# Mutational analysis of a nanobody designed against a Burkholderia DUF3562 protein

The target was a DUF3562 domain-containing protein from Burkholderia.

Target sequence: MHHDMLFDSLLAAARRRSITEGELMHMLDDEIARLADGARVHDYLRVIAIRRVRERLASHARAADAAHARRSGAR

Starting nanobody, numbered sequentially along the chain: QVQLQESGGGLVQAGGSLRLSCAASGQTSSLYSMGWFRQAPGKEREFVALIMFRRGRTYYADSVQGRFTISRDNAETTVYLQMNSLKPEDTAVYYCAASSIFGGIGYDETDYWGQGTQVTVSS

Predicted complex (target, then binder):
Amino acid sequence: MHHDMLFDSLLAAARRRSITEGELMHMLDDEIARLADGARVHDYLRVIAIRRVRERLASHARAADAAHARRSGAR
Amino acid sequence: QVQLQESGGGLVQAGGSLRLSCAASGQTSSLYSMGWFRQAPGKEREFVALIMFRRGRTYYADSVQGRFTISRDNAETTVYLQMNSLKPEDTAVYYCAASSIFGGIGYDETDYWGQGTQVTVSS
């Protein structure tokens, strides 16, 4: 389904970090639930949730890169 | 294509209960969520409740939290809204909503709408 461009972009980012579609869907579900618990449900909740998950994917990549760099740097 | 048919509306006294039903037909396997919005005269259509199909998570507007319960019949793509402790301010046309967008929860992410069912709560 090509009309969900936000999710498709997020999925591409997740795949570069070896995160499965199922894991990504769990992350997005969890983030939507967290945001809805603290705020009124409205049209922007999903967009904010996607942005937050994208930030977590970037943070995960930095942690993995740092761990890899430490192993490689010992050489 | 998905078609939505609401039922269960009516007139009820304050403090009473009603159960709304929404049956989905057509390409229902494409749906990720179903829920309810409502529109009172002179007001914009507002979110009431939603169930996400993947993990069964439910969401409610603050104004109905604790009084309304949304549920789903997995065998038939039908959702229900149990409305308890009804108040005059719950009076509105209630619309069934469905989305084929994963994580879709808001008005703009709703792909399919029912024709609406009237709920009137007298004081």
């Amino acid at each position: 389904m090509h009309h969900d461009m936000l999710f498709d972009s997020l999925l591409a980012a997740a795949r570069r970090r070896s995160i499965t579609e199922g894991e990504l869907m769990h992350m997005l579900d969890d983030e939507i639930a967290r945001l809805a618990d603290g705020a009124r449900v409205h049209d922007y909740l999903r967009v904010i949730a996607i942005r937050r998950v994208r930030e977590r994917l970037a943070s995960h990549a930095r942690a993995a890169d740092a761990a890899h760099a430490r192993r490689s740097g010992a050489r | 294509q998905v078609q939505l048919q609401e039922s269960g509306g009516g007139l009820v006294q304050a403090g009473g209960s009603l159960r709304l039903s929404c049956a989905a037909s057509g390409q229902t396997s494409s749906l990720y969520s179903m829920g309810w919005f409502r529109q009172a005269p002179g007001k914009e259509r507002e979110f009431v409740a939603l169930i996400m199909f993947r993990r069964g998570r439910t969401y409610y507007a603050d104004s109905v939290q604790g009084r309304f319960t949304i549920s789903r019949d997995n065998a038939e793509t039908t959702v229900y809204l149990q409305m308890n402790s009804l108040k005059p301010e719950d009076t509105a046309v209630y619309y069934c909503a469905a989305s084929s967008i994963f994580g879709g929860i808001g008005y703009d992410e709703t792909d399919y709408w029912g024709q609406g069912t009237q709920v009137t709560v007298s004081s």

All structures and binding outcomes were predicted by computer, and none was measured.

## 1. Y32R and R57F

Our model suggested that Y32R with R57F hindered recognition of the target. Binder Y32, in CDR1, had rested against target M25, whereas the arginine found no lasting partner. In CDR2, R57 had formed a salt bridge with target D30 and a hydrogen bond to the backbone of D29. Phenylalanine lay against target D29 and A33 but could supply neither polar interaction. Binder F47 and I105 also lost contact with target V41. Either mutation could have contributed, and the starting design remained the baseline.

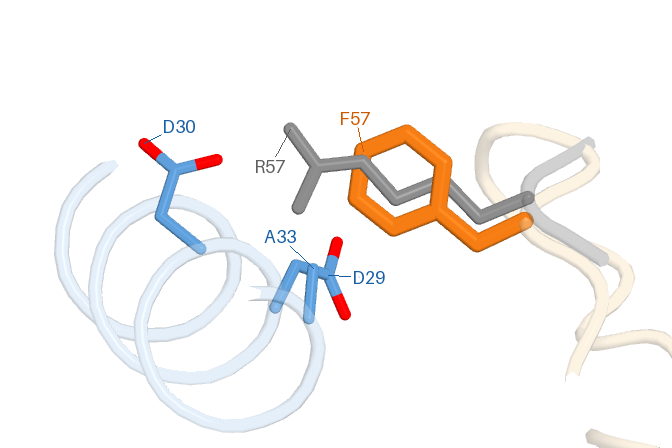
R57F beside target D29, D30 and A33, with the old side chain in gray, the new one in orange and target residues in blue. Only one of the repeated predictions is pictured each time, with dashes for its possible hydrogen bonds; some don't hold up in repeat predictions, and the text doesn't count them.

## 2. R54P and Y59R

With R54P and Y59R, both in CDR2, predicted engagement with the target faded sharply. Binder R54 had touched target M25 and hydrogen-bonded to the backbone of G22, while Y59 had covered target I32, A33 and A36. The variant could not be placed reliably, so its contacts were unknown. Proline may have strained the loop, and arginine was probably a poor match for the nonpolar patch under Y59. Neither mutation was kept.

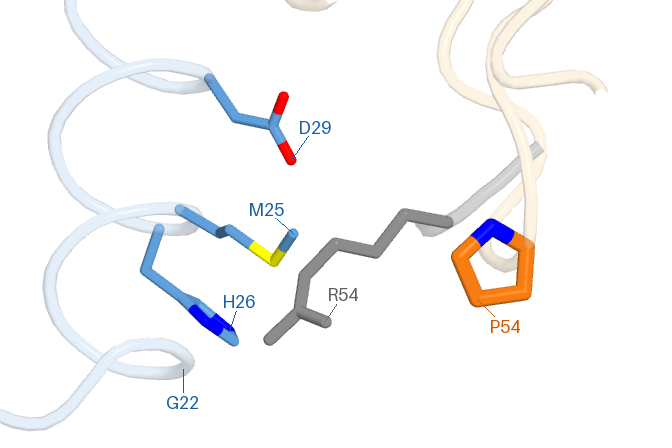
R54P, overlaid on the baseline pose, near target G22, M25, H26 and D29.

## 3. I105P and Y107P

In the presence of I105P and Y107P, modelled binding appeared greatly diminished. In the baseline's CDR3, I105 had made a hydrophobic contact with target V41, and the backbone of Y107 had hydrogen-bonded to target D43. No dependable complex emerged for the variant. Proline restricts backbone geometry and lacks an amide hydrogen, so two so close together may have distorted the loop. The baseline was unchanged.

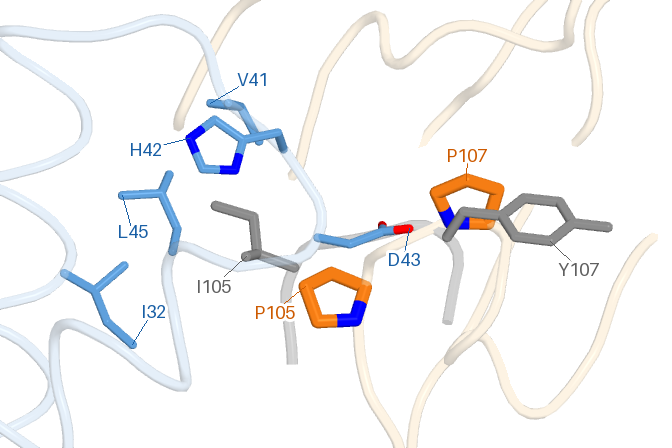
I105P and Y107P, overlaid on the baseline pose, near target V41, H42 and D43.

## 4. R54K and D108S

For R54K with D108S, predicted binding went up. Binder D108, in CDR3, had placed its negative charge close to target D43. Serine removed that pairing and hydrogen-bonded to D43 through both its side chain and its backbone. In CDR2, K54 gave up the arginine's hydrogen bond to target G22, but kept the M25 contact and added H26. Nearby, binder R55 gained a hydrogen bond to the backbone of target H26, while R57 lost its bond to that of D29.

Relief of charge repulsion was a plausible explanation, although the two mutations were not tested separately. Both were carried into the new baseline.

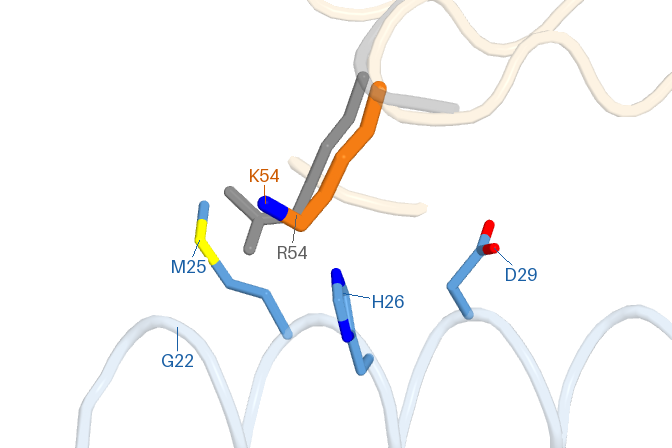
R54K beside target G22, M25, H26 and D29.

## 5. I101R and S108Y

Per the model, binding after the CDR3 mutations I101R and S108Y moved upward from the baseline. Binder I101 had touched target H2 and R46. The arginine lay against target D4 instead, a suitable neighbour for a positive charge, although no salt bridge was seen. Y108 exchanged the serine's hydrogen bonds for packing against target D43 and Y44, and binder Y107 lost its backbone bond to D43. Elsewhere, binder M52 reached target I32, and R57 recovered its hydrogen bond to the backbone of D29.

Broader surface contact may have outweighed the lost hydrogen bonds, but neither mutation could be credited alone. This variant, which retained K54, became the baseline.

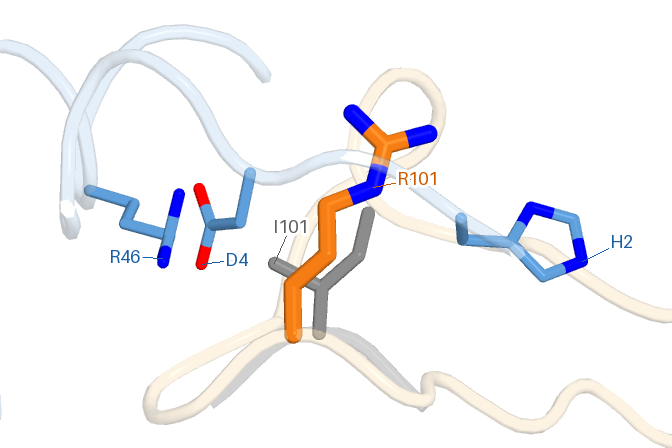
I101R beside target H2, D4 and R46.

## 6. F102L and G103P

Applied to the baseline, F102L with G103P was predicted to strongly disfavor binding. In CDR3, binder F102 had nestled among target F7, M25, L28 and D29, with its backbone hydrogen-bonded to R46. G103 had only grazed target I32 and R46. The variant's position on the target was uncertain. Leucine may have filled the largely hydrophobic site less well, or proline may have prevented a backbone shape open to glycine. The pair was discarded.

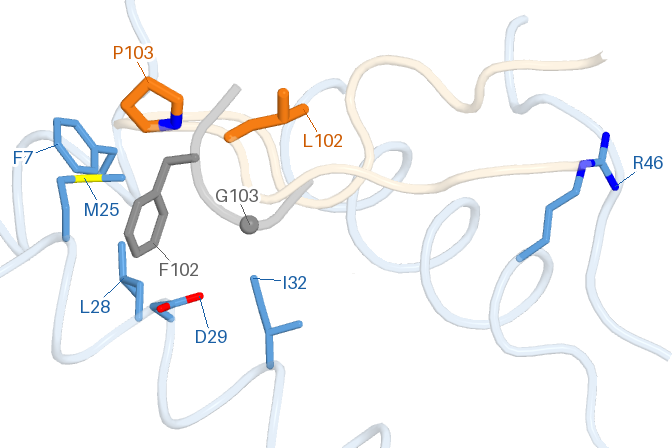
F102L and G103P near target F7, M25, L28, D29, I32 and R46.

## 7. R101H and F102H

Our model suggested that R101H with F102H severely hindered recognition. Binder H101 kept the contact with target D4 and added R46, though histidine would carry little of the arginine's charge. H102 retained target F7 and M25 and the backbone bond to R46, but no longer reached L28 or D29. Binder R55 also stopped packing against D29. The smaller, more polar ring probably fitted the site less completely than phenylalanine, although R101H may have shared responsibility. The baseline stood.

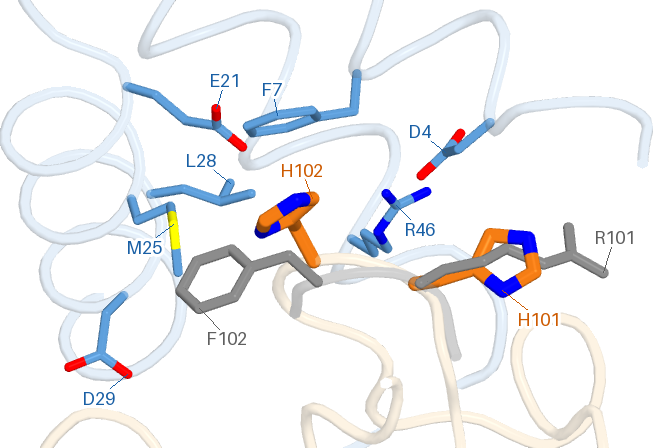
F102H and R101H near target D4, F7, M25, L28, D29 and R46.

## 8. R55N and Y108W

The R55N/Y108W variant's predicted engagement with the target fell steeply. In CDR2, binder R55 had formed salt bridges with target D29 and D30 and a hydrogen bond to the backbone of H26. Asparagine, shorter and neutral, could not provide those charge pairs. Tryptophan added bulk where binder Y108 had met target D43 and Y44. With no trustworthy model of the complex, the role of each change was unresolved, and neither was adopted.

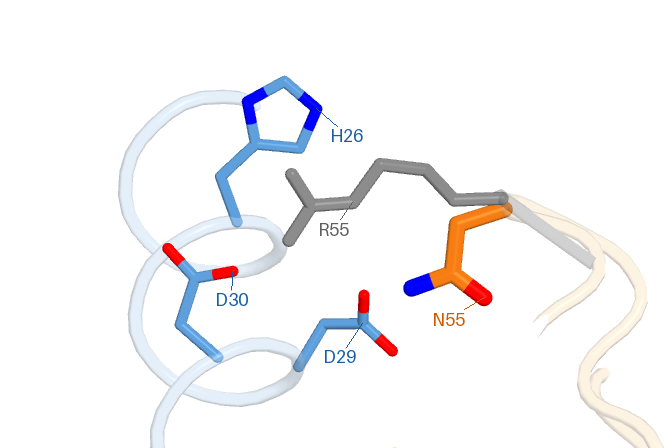
R55N, overlaid on the baseline pose, near target H26, D29 and D30.

## 9. R101V and F102M

In the presence of R101V and F102M, computed binding appeared much weaker. Binder V101 touched target R46 rather than D4. M102, like the earlier histidine, held on to target F7, M25 and R46 but lost L28 and D29. Contacts from binder M52 to target I32 and from Y108 to target Y44 also disappeared. Because methionine is nonpolar, the result hinted that position 102 needed the shape of phenylalanine as well as its hydrophobicity, though position 101 had again changed with it. The baseline was retained.

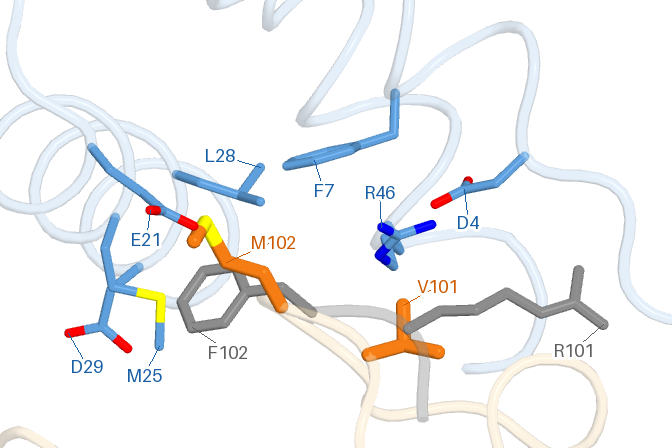
F102M and R101V near target D4, F7, M25, L28, D29 and R46.

## 10. R55W and D111L

For R55W with D111L, predicted binding went far down. Tryptophan removed the positive charge with which binder R55 had paired with target D29 and D30. In CDR3, leucine replaced a side chain that had hydrogen-bonded to target H2. The model did not settle on a credible binding mode. Both mutations put hydrophobic groups at sites of polar contact, a likely mismatch, and both were dropped.

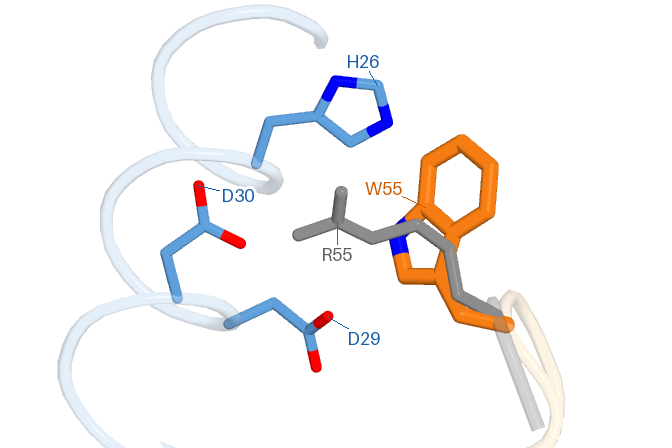
R55W, overlaid on the baseline pose, near target H26, D29 and D30.

## 11. S100Y and Y112L

Per the model, binding after S100Y and Y112L moved far below the baseline. Both positions lay in CDR3. Binder residue 100 only brushed target H2 as either serine or tyrosine, and residue 112 had no persistent target partner in either design. Binder R57 lost its hydrogen bond to the backbone of target D29, but the contacts did not explain so large a decline. An effect on loop shape was possible. The variant was not carried forward.

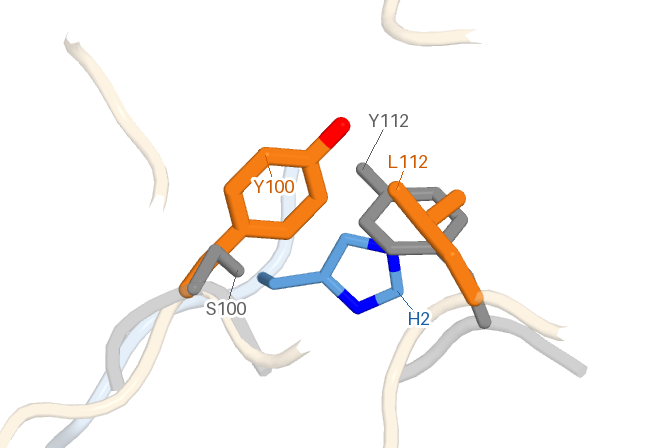
S100Y and Y112L, shown with target H2.

## 12. R55K and Y59W

Applied to the baseline, the CDR2 mutations R55K and Y59W strongly disfavored predicted binding. Lysine preserved the charge of binder R55, but not the reach or the broad hydrogen-bonding group it had presented to target H26, D29 and D30. Tryptophan enlarged the ring that had covered target I32, A33 and A36. The variant's placement was unreliable, so it was unclear which of these conservative changes was poorly tolerated. Neither was retained.

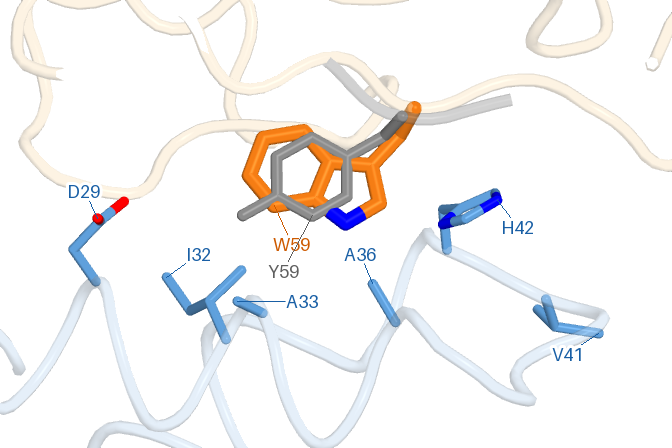
Y59W near target D29, I32, A33, A36 and V41.

## 13. R55N and R101H

Our model suggested that R55N with R101H greatly hindered recognition. Each mutation removed a binder arginine from an acidic site, R55 from target D29 and D30 and R101 from target D4. No convincing complex was obtained. Lost charge complementarity was a reasonable inference, but each mutation had been seen only in combination, here and earlier. The baseline kept both arginines.

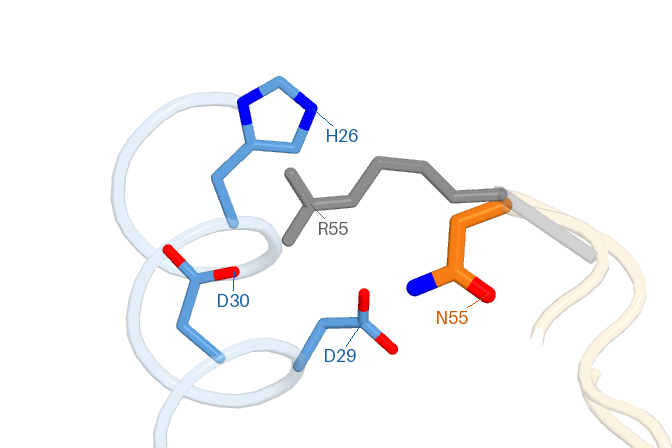
R55N, overlaid on the baseline pose, near target H26, D29 and D30.

## 14. F102Y and D111Y

With F102Y and D111Y, expected engagement with the target faded markedly. The first mutation added a hydroxyl to the binder ring that had sat among target F7, M25 and L28. The second put a bulky aromatic group in place of the aspartate bonded to target H2. The bound arrangement could not be defined with confidence. The hydroxyl may have been hard to accommodate in a mostly nonpolar site, although D111Y could equally have contributed. The baseline did not change.

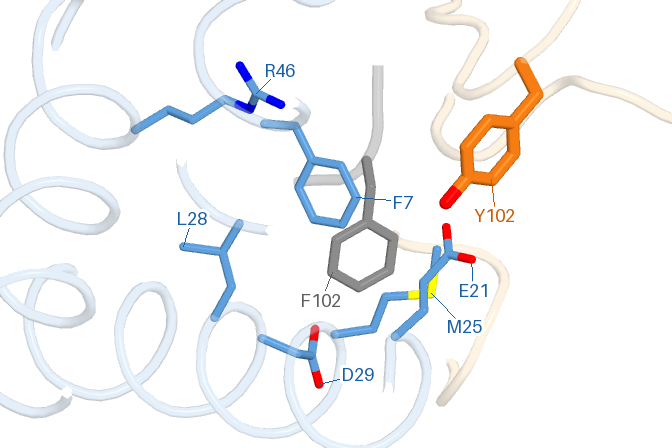
F102Y, overlaid on the baseline pose, near target F7, E21, M25, L28 and D29.

## 15. R57M and G103S

In the presence of R57M and G103S, predicted binding appeared greatly reduced. Binder R57 had formed salt bridges with target D29 and D30, hydrogen-bonded to the D29 backbone and touched A33. Methionine offered length without charge, while serine added a side chain at a glycine close to target I32 and R46. The variant had no well-supported pose. As with R57F, loss of the charge pairing was a plausible but unisolated cause. Both mutations were set aside.

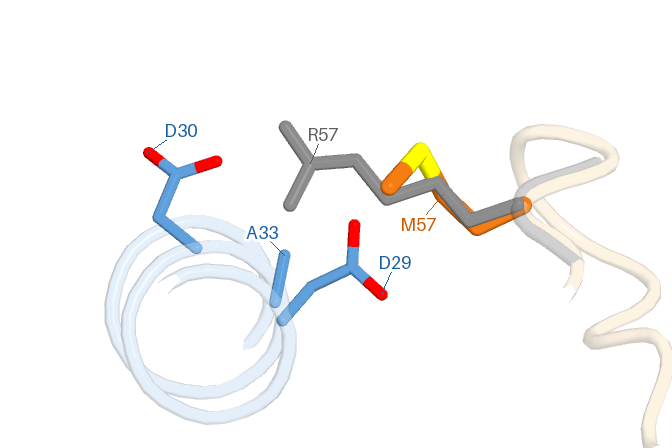
R57M, overlaid on the baseline pose, near target D29, D30 and A33.

## 16. K54N and R55I

For K54N with R55I, computed binding dropped steeply. Binder K54 had lain along target M25 and H26, next to the salt bridges from R55 to target D29 and D30. The mutations shortened both side chains and removed two positive charges from CDR2, which probably weakened its attraction to this acidic helix. The modelled complex was too uncertain to confirm this, and the baseline was kept.

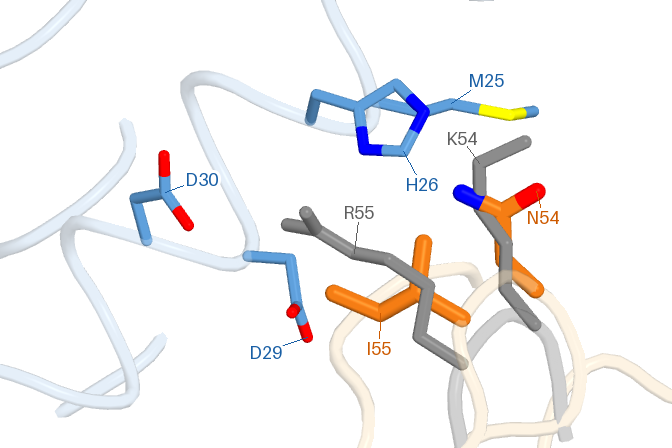
R55I and K54N near target M25, H26, D29 and D30.

## 17. Y108R and D111Q

Per the model, binding after Y108R and D111Q moved sharply downward. Binder R108 formed a salt bridge and a backbone hydrogen bond with target D43, and Y107 regained its backbone bond to the same residue. However, the contact with target Y44 was lost, and binder Q111 did not maintain the interaction with target H2. Binder R101 also parted from target D4, F102 from target F7, and R57 from the D29 backbone. The new charge pair apparently did not offset these scattered losses, and the variant was not adopted.

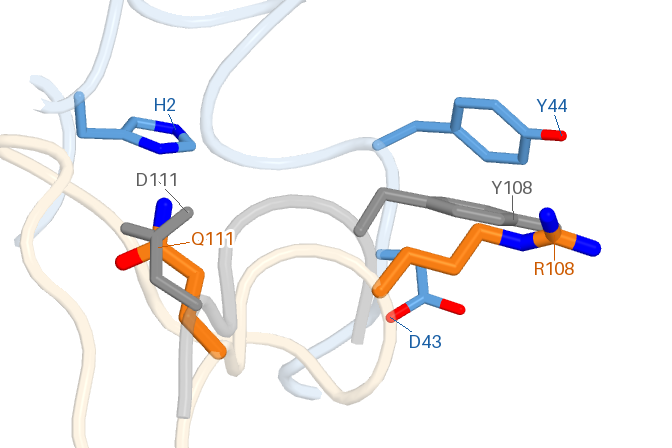
Y108R and D111Q near target H2, D43 and Y44.

## Final design and target preferences

The best design was variant 5, which differed from the start by R54K, I101R and D108Y. Its predicted binding was far better than that of the starting nanobody, and its interface was modelled with confidence.

Final sequence: QVQLQESGGGLVQAGGSLRLSCAASGQTSSLYSMGWFRQAPGKEREFVALIMFKRGRTYYADSVQGRFTISRDNAETTVYLQMNSLKPEDTAVYYCAASSRFGGIGYYETDYWGQGTQVTVSS

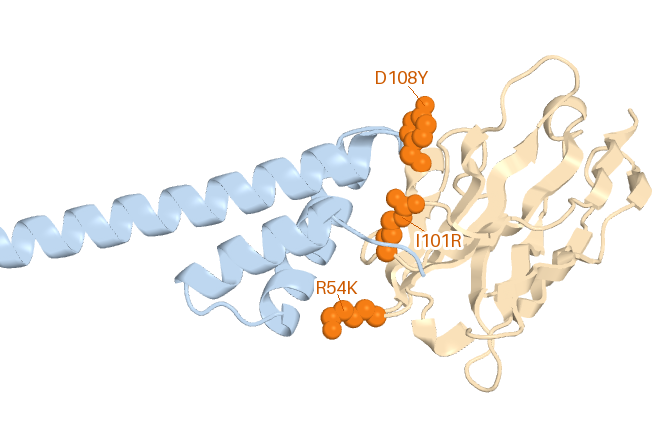
The whole final complex, with the target in pale blue, the binder in pale orange and side chains that differ from the start as orange spheres.

Because mutations came in pairs, preferences at single positions remained inferences. The predictions favored arginines at binder positions 55 and 57, facing target D29 and D30, and phenylalanine at 102, in the site lined by target F7, M25 and L28. Every variant that replaced one of these fared worse. Around them, the favored design set binder Y59 and M52 on the nonpolar patch around target I32, Y32 and K54 against target M25, and F47 and I105 against target V41. In CDR3, it placed arginine at 101 near target D4, a neutral tyrosine at 108 against target D43 and Y44, E109 against target R46, and aspartate at 111 to hydrogen-bond with target H2.

The predictions argued against a negative charge beside target D43, loss of positive charge from CDR2, prolines in the contacting loops and replacement of binder G103. They also cautioned against assuming that an added salt bridge would improve a design, or that CDR3 residues with little target contact, such as S100 and Y112, could be changed freely.